Tuning a minibinder against a muconolactone isomerase domain protein

The target was a bacterial muconolactone isomerase domain-containing protein, possibly just one domain of it. Its binding site combined a helical face, rich in hydrophobic side chains, with a neighboring strand and loop that offered backbone hydrogen bonds.

Target sequence: MRTTPTTKILAIGTINPGVEQSQVFAVLPDEVRETVDLYLDGKIEQWYSLQGKRGVAFIMNVTDPAVAHEMLEKLPLGKTHMMSFELIPLGPLNPLRFLQGMQPKP

Starting binder sequence: LTPEEVRELEREAADGEREQQAVLRQYRPFRAGSTEPAVEALLARLLGIRMTIFAAQTALVRHARQ

This is the structural model for those sequences.
């Protein structure tokens, strides 16, 4: 195993500065419906609200950041430029290599 | 905002997050693109939850800037 593969993507979406709550609420019905569709298609595995910020976190069942970005930019908040996304590729913790030599050395 | 109002907003956001997770679990029998009445009812619940959380976080963010 030369590299740890990307198996999921953490997407952090934050509402851009200057965006008003009324602007967000105007598209939120469509945003929620389309996000739920991604959830039901298995593309969004987990969906959280950020604490202390206006935004969301998604655990996405997608390995290519460009594909994940395209999906999110098609959502109403992405299309209207109210939300920006940071994508962080995730792989398994390196416990599989530890399991091969798991026995502790003091 | 007073310290009590901050704590109430934080509780509203936390309760909303907990309720959101419960609602998302109820979606599992359905398929993407479904428009059945049960799906529409869950969507309406989820929309209300998302609005409540967003409003709470907006107020908290505005307060923290002070």
């Amino acid at each position: 195993m030369r590299t740890t593969p990307t198996t999921k993507i953490l997407a952090i979406g934050t509402i851009n500065p200057g965006v008003e709550q009324s602007q967000v609420f105007a598209v939120l019905p469509d945003e929620v419906r389309e996000t739920v569709d991604l959830y039901l298609d298995g593309k969004i595995e987990q969906w959280y609200s950020l604490q202390g910020k206006r935004g969301v976190a998604f655990i996405m069942n997608v390995t290519d950041p460009a594909v994940a970005h395209e999906m999110l930019e098609k959502l109403p908040l992405g299309k209207t430029h109210m939300m920006s996304f940071e994508l962080i590729p995730l792989g398994p913790l390196n416990p599989l290599r530890f399991l091969q030599g798991m026995q502790p050395k003091p | 905002l007073t310290p009590e109002e901050v704590r109430e907003l934080e509780r509203e956001a936390a309760d909303g997050e907990r309720e959101q997770q419960a609602v998302l679990r109820q979606y599992r029998p359905f398929r993407a693109g479904s428009t059945e009445p049960a799906v529409e009812a869950l969507l309406a619940r989820l929309l209300g939850i998302r609005m409540t959380i967003f409003a709470a976080q907006t107020a908290l963010v505005r307060h923290a800037r002070q």

The 66-residue binder met this site with two helices and their connecting loop. Its first helix ran along the target's Trp47 to Ser49 strand, while the second crossed the helical face and reached the target loop around Arg54. All structures and outcomes here were computed rather than measured, so real binding may differ. Each trial was made from, and compared with, the best design so far, called the parent sequence.

1. R28L/E40N/L43Q was far inferior to the starting design by the score. In the binder, Glu40 had formed a salt bridge with target Arg33, Leu43 had rested against target Val32 and Arg33, and Arg28 had grazed target Tyr39. The variant could not be placed reliably. Losing both charge pairing and hydrophobic cover around Arg33 was a plausible cause, though no substitution was isolated.

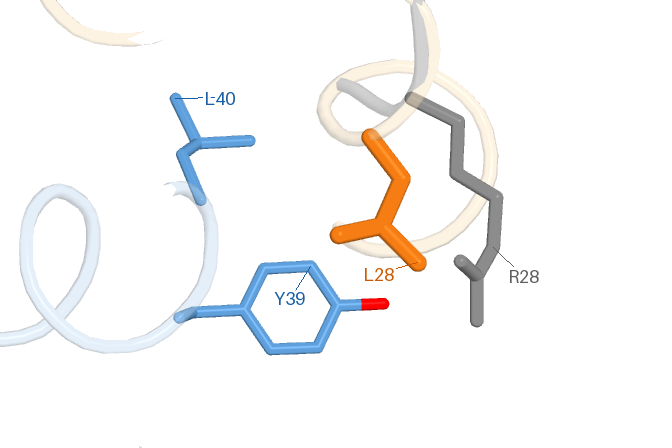
R28L overlaid on the parent's pose near target Tyr39 and Leu40, with the old side chain gray, the new one orange and target residues blue. Each close-up shows one of several predicted models, with close polar atoms joined by dashes; the text goes by what most predictions agree on, which may be fewer bonds.

2. With M51Y/F54V, the design scored as greatly inferior, and its binding position became uncertain. Binder Phe54 had nestled among target Ile15, Gln21, Val24, Phe25 and Arg54, while binder Met51 lay against target Phe25 and Leu28. Valine was probably too small to fill the ring's space, and a rigid tyrosine may have fitted poorly in place of flexible methionine.

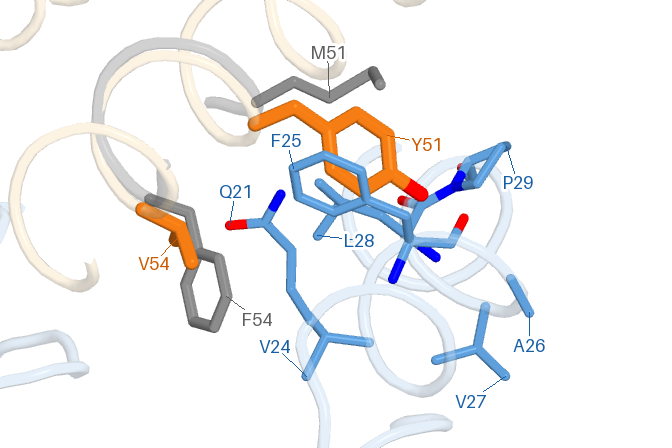
M51Y/F54V overlaid on the parent's pose near target Gln21, Val24, Phe25 and Leu28.

3. E12M/Q20A also proved far inferior by the score. Binder Glu12 had made no consistent target contact, whereas binder Gln20 had hydrogen bonded to the backbone of target Trp47. No dependable complex was predicted. An alanine side chain cannot make that bond, so Q20A was the likelier cause.

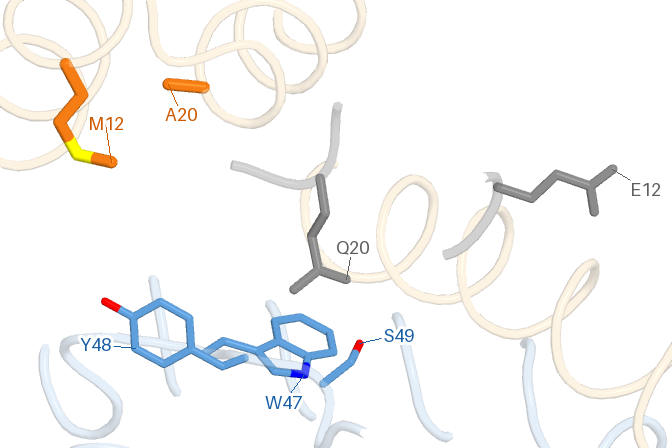
E12M/Q20A overlaid on the parent's pose beside target Trp47, Tyr48 and Ser49.

4. The score rated R28E/G33K much inferior. The backbone of binder Gly33 had hydrogen bonded to target Asp37, and because glycine allows turns that other residues resist, lysine may have distorted the loop. The charge reversal beside target Tyr39 could also have contributed, but the variant's placement was too uncertain to tell.

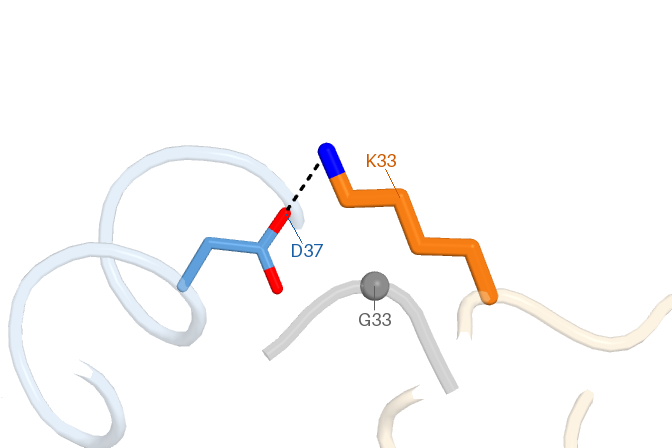
G33K beside target Asp37.

5. R50I on its own was inferior by the score. Binder Arg50 had leaned on target Val32 and hydrogen bonded to target Ser49. Isoleucine packed against target Leu28, Val32 and Trp47 but offered no polar group, and the added hydrophobic contact apparently did not make up for arginine's long, charged side chain.

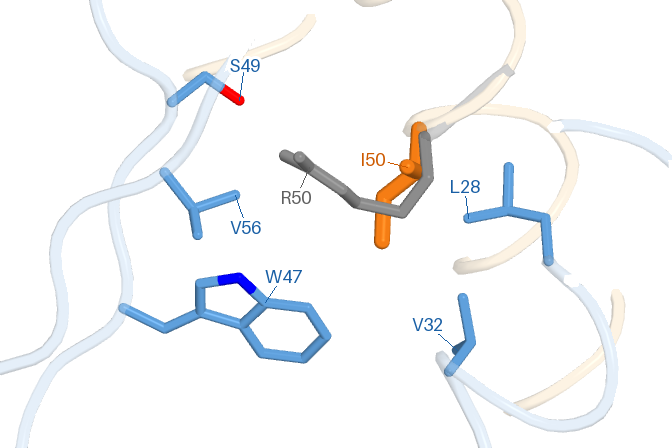
R50I among target Leu28, Val32, Trp47 and Ser49.

6. E36D/A44D/R50F came out far inferior. Binder positions 36 and 44 had no stable target contact before or after. Binder Phe50 met target Val32 and Trp47 without the bond to Ser49, and binder Met51 slipped off target Leu28. Extra packing at target Tyr39, Leu40 and Asp41 did not compensate. Losing arginine probably hurt, and aspartate, a poor helix former, may have added strain at position 44.

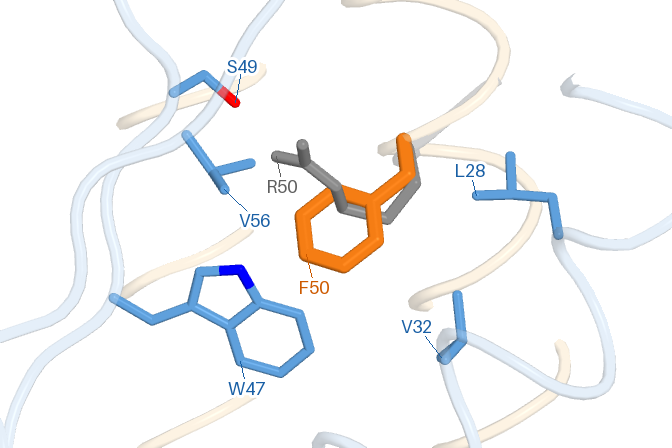
R50F among target Leu28, Val32, Trp47 and Ser49.

7. L46E/L47I was greatly inferior by the score and gave no trustworthy binding position. Binder Leu46 had covered target Val32 and Trp47, and binder Leu47 had covered target Leu28 and Pro29. Burying a glutamate in this hydrophobic patch would be expected to be costly, although isoleucine's different branching may also have mattered.

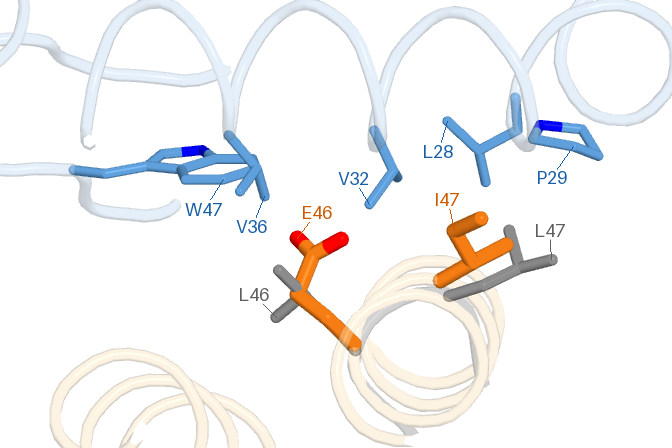
L46E/L47I overlaid on the parent's pose near target Leu28, Pro29, Val32 and Trp47.

8. A13L/E17N was superior by the score and replaced the starting design as the parent sequence. Unlike alanine, binder Leu13 brushed target Ser49, Leu50 and Gln51. Binder Asn17 kept only light contact where glutamate had packed on target Tyr48 and hydrogen bonded to Ser49. Meanwhile, binder Gln20 gained packing on target Trp47, and binder Gln57 traded its bonds to target Gln51 and the Gly52 backbone for bonds to the backbones of target Leu50 and Lys53. A small resettling may have helped, but neither substitution could be credited alone.

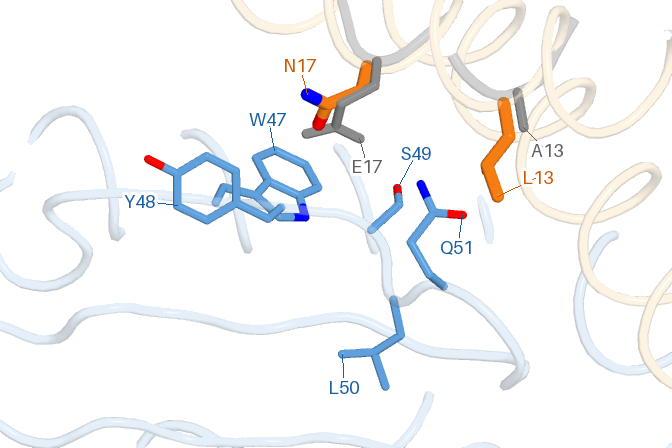
A13L/E17N along target Trp47 through Gln51.

9. Against this new parent, L13I/Q57Y scored as far inferior. Binder Gln57 had bonded to the backbone of target Leu50, Lys53 and Gly55 while resting on Arg54. A bulky tyrosine probably could not reproduce that amide network, and isoleucine may have disturbed the light contacts of binder Leu13. The prediction settled on no reliable arrangement.

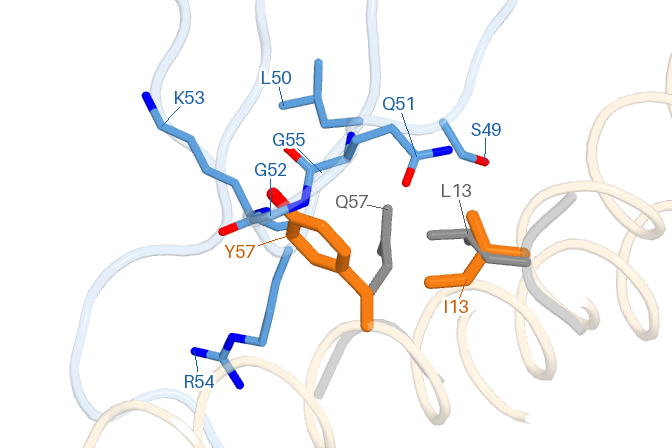
L13I/Q57Y overlaid on the parent's pose along target Ser49 through Gly55.

10. Q21I/L43Y was much inferior by the score, again with uncertain placement. Isoleucine removed the amide through which binder Gln21 had bonded to the backbone of target Trp47. Tyrosine put a large ring where binder Leu43 had fitted against target Val32 and Arg33. Either could have been responsible.

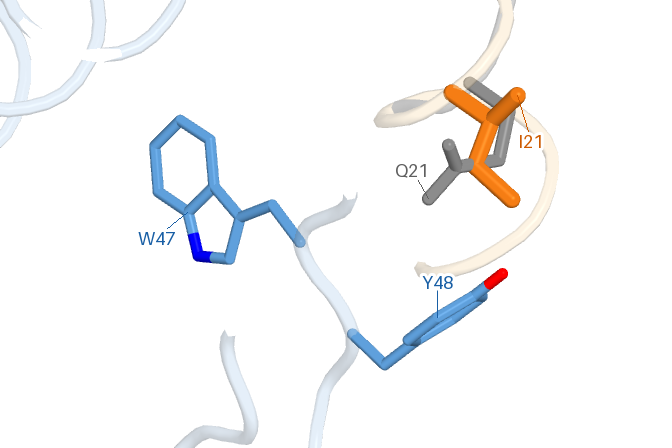
Q21I overlaid on the parent's pose beside target Trp47 and Tyr48.

11. G48E scored about level with the parent sequence and was not kept. Neither glycine nor glutamate at this binder position made steady contact with the target, which probably explained the tolerance. Binder Leu43 shifted from target Val32 to Val36 without evident cost.

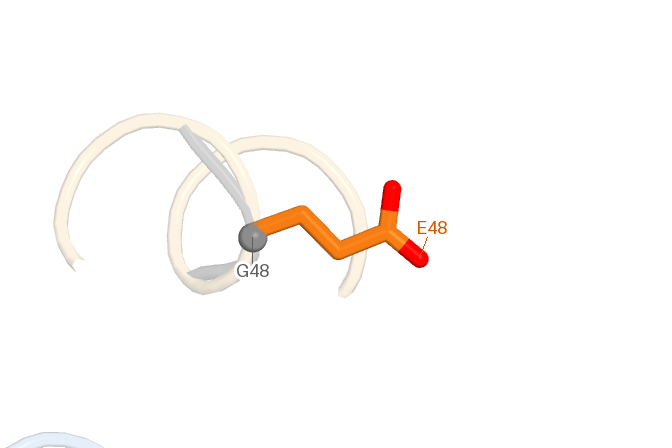
G48E, with no target residue near enough to be drawn.

12. A32K/V61W was likewise comparable by the score and was not carried forward. Binder Lys32 kept alanine's packing on target Asp37, Leu40 and Asp41 and added a salt bridge to Asp41. Binder Trp61 stayed on target Arg54 but exchanged Lys53 for Pro17. These contacts may have added little, or the two substitutions may have offset each other.

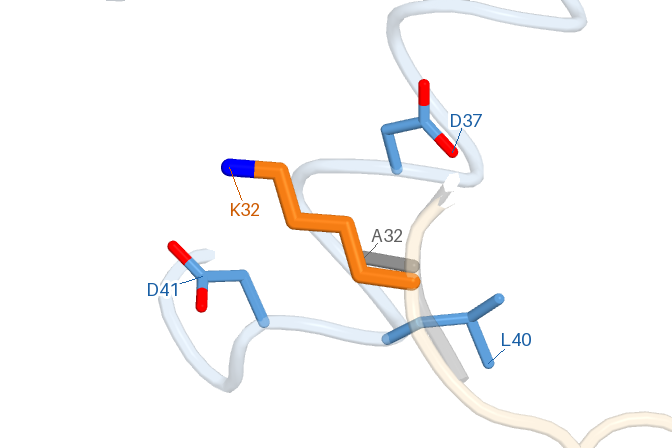
A32K beside target Asp37, Leu40 and Asp41.

13. By the score, R50M was inferior. Methionine preserved arginine's packing on target Val32 and Trp47 but lost the hydrogen bond to Ser49. Binder Ile53 moved against that serine, while binder Gln20 stopped packing on target Trp47. As with isoleucine, hydrophobic contact seemed to replace only part of what arginine supplied.

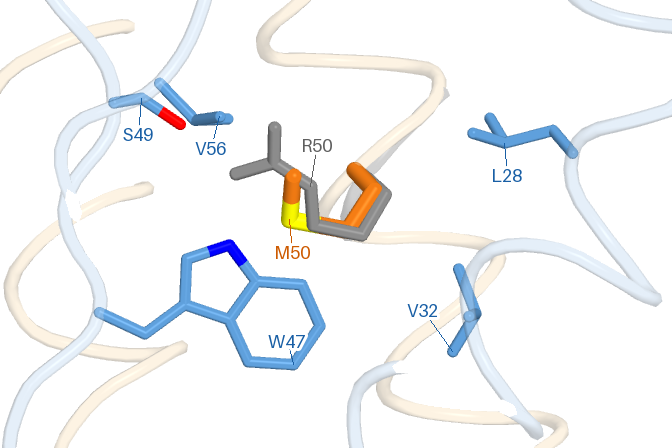
R50M among target Leu28, Val32, Trp47 and Ser49.

14. E12M alone left the score essentially unchanged, and the parent sequence stayed. Binder position 12 had no lasting target contact with either side chain. Although the parent had changed since trial 3, this strengthened the inference that Q20A caused the drop there.

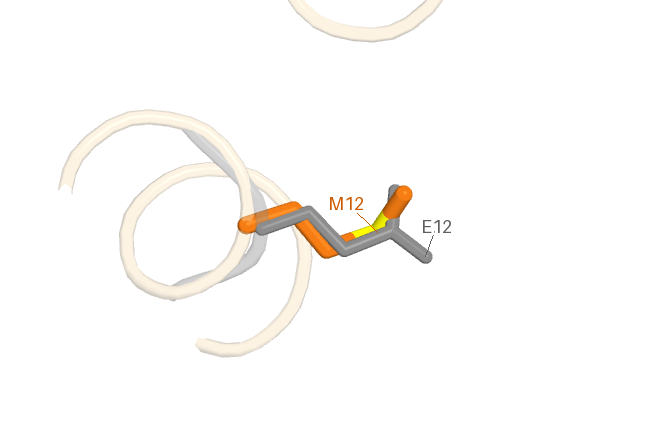
E12M, with no target residue within drawing range.

15. L13A/N17E/R50Q, which amounted to the starting design with Gln50, was far inferior to the parent sequence. Binder Ala13 only grazed target Gln51, while binder Glu17 regained target Tyr48 and the Ser49 backbone. Binder Gln50 kept target Val32 and the Ser49 hydrogen bond but lost Trp47. A hydrogen bond without arginine's reach or charge may have been insufficient, though undoing trial 8 clouded the comparison.

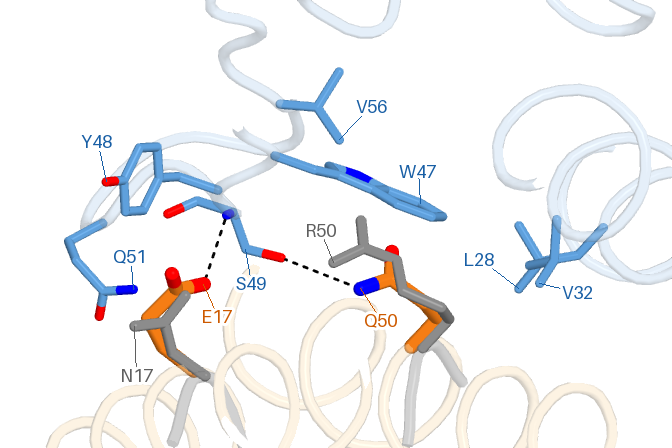
N17E/R50Q near target Val32, Trp47, Tyr48 and Ser49.

16. Y27F gave a superior design by the score and became the parent sequence. Binder Phe27 lay against target Val36 and Leu40 just as tyrosine had, and binder Leu43 moved from target Val32 to Val36. That shift had brought no gain in trial 11, so the contacts did not explain the result. Shedding a hydroxyl beside aliphatic side chains was one possible reason.

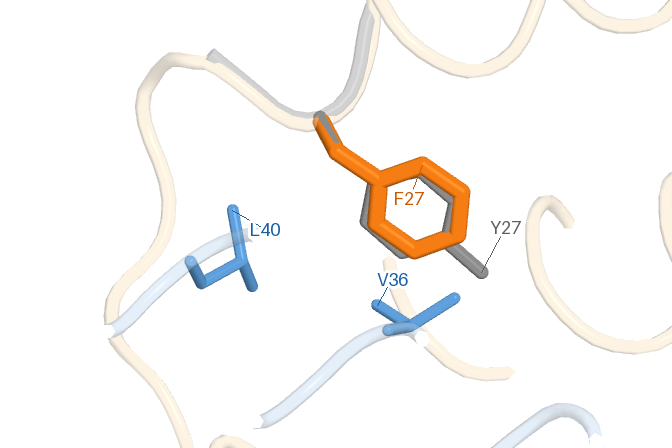
Y27F beside target Val36 and Leu40.

17. N17E/F27L/M51K scored as superior, and all three substitutions were carried forward. Binder Glu17 recovered its packing on target Tyr48 and its bonds to the backbone and side chain of Ser49, now with binder Leu13 present. Binder Leu27 kept target Val36 but released Leu40, and binder Lys51 lay on target Phe25 as methionine had. The restored bonds were a plausible source of the gain, though lysine can also pair well with an aromatic ring, and the contributions were not separated.

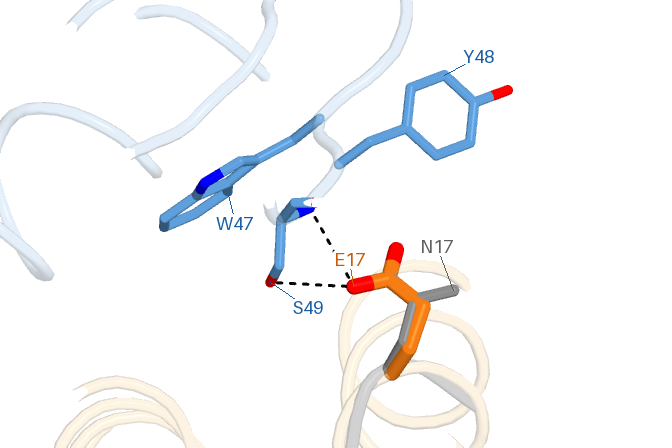
N17E beside target Trp47, Tyr48 and Ser49.

18. A32V/F54N was greatly inferior by the score. Binder Asn54 held none of phenylalanine's contacts around target Val24 and Phe25, and binder Val32 lost alanine's contacts with target Asp37 and Asp41. Binder Gly33 also lost its bond to target Asp37, and binder Glu17 its packing on target Tyr48. Together with trial 2, this suggested a need for a large hydrophobic residue at position 54, although both trials included another substitution.

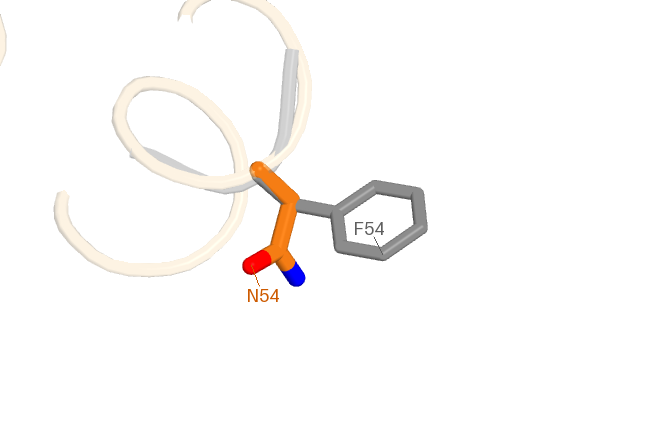
F54N with the old binder overlaid on the new pose and no target residue near enough to be drawn.

19. The single substitution L47F scored as far inferior and left the binder without a reliable placement. Binder Leu47 had fitted against target Leu28 and Pro29. Since phenylalanine is also hydrophobic, the likely problem was shape, with a rigid ring crowding the target helix.

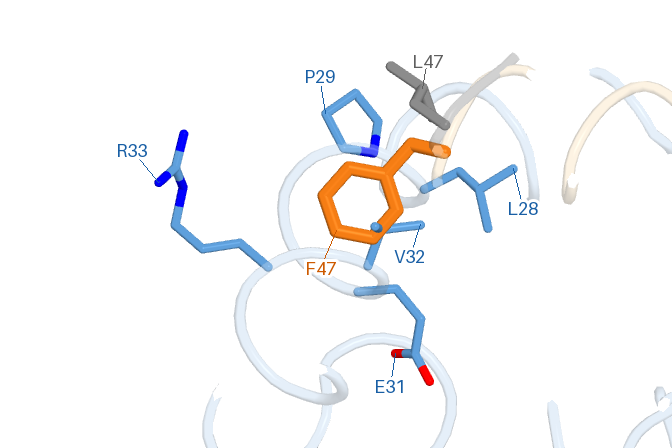
L47F overlaid on the parent's pose near target Leu28, Pro29, Val32 and Arg33.

The best design overall came from trial 17 and differed from the start by A13L/Y27L/M51K, position 17 having returned to glutamate. It was far superior to the starting design by the score, and its interface was predicted with confidence.

Final binder sequence: LTPEEVRELERELADGEREQQAVLRQLRPFRAGSTEPAVEALLARLLGIRKTIFAAQTALVRHARQ

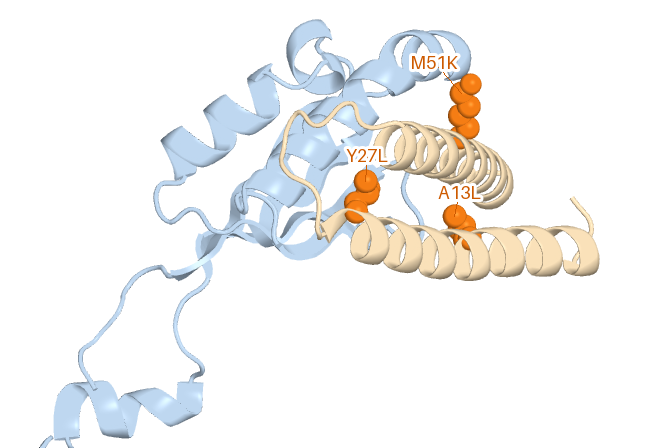
The whole final complex, with the target pale blue, the binder pale orange and side chains that differ from the start as orange spheres.

The predictions favored a closely fitted hydrophobic center on the binder's second helix. This meant a large aromatic Phe54 against target Val24 and Phe25, and leucines at binder positions 43, 46 and 47 along the target surface from Leu28 to Val36. At binder position 50, arginine was preferred, apparently because it combined packing on target Val32 and Trp47 with a charged tip that reached Ser49.

Around that center, the favored designs used polar groups, many of them aimed at the target's backbone. Binder Gln20 and Gln21 held target Trp47, binder Glu17 held target Ser49, and binder Gln57 held the adjoining loop. Binder Gly33 and Glu40 paired with target Asp37 and Arg33, respectively. Much of this evidence came from combined substitutions, so individual roles remained inferences. The best design also carried nonpolar residues at binder positions 13 and 27 and a long side chain at 51, while positions 12 and 48 tolerated change.

The predictions argued against shrinking binder Phe54, putting a ring at position 47 or a charge at 46, making position 50 purely hydrophobic, or removing the glutamines that bonded to the target's backbone.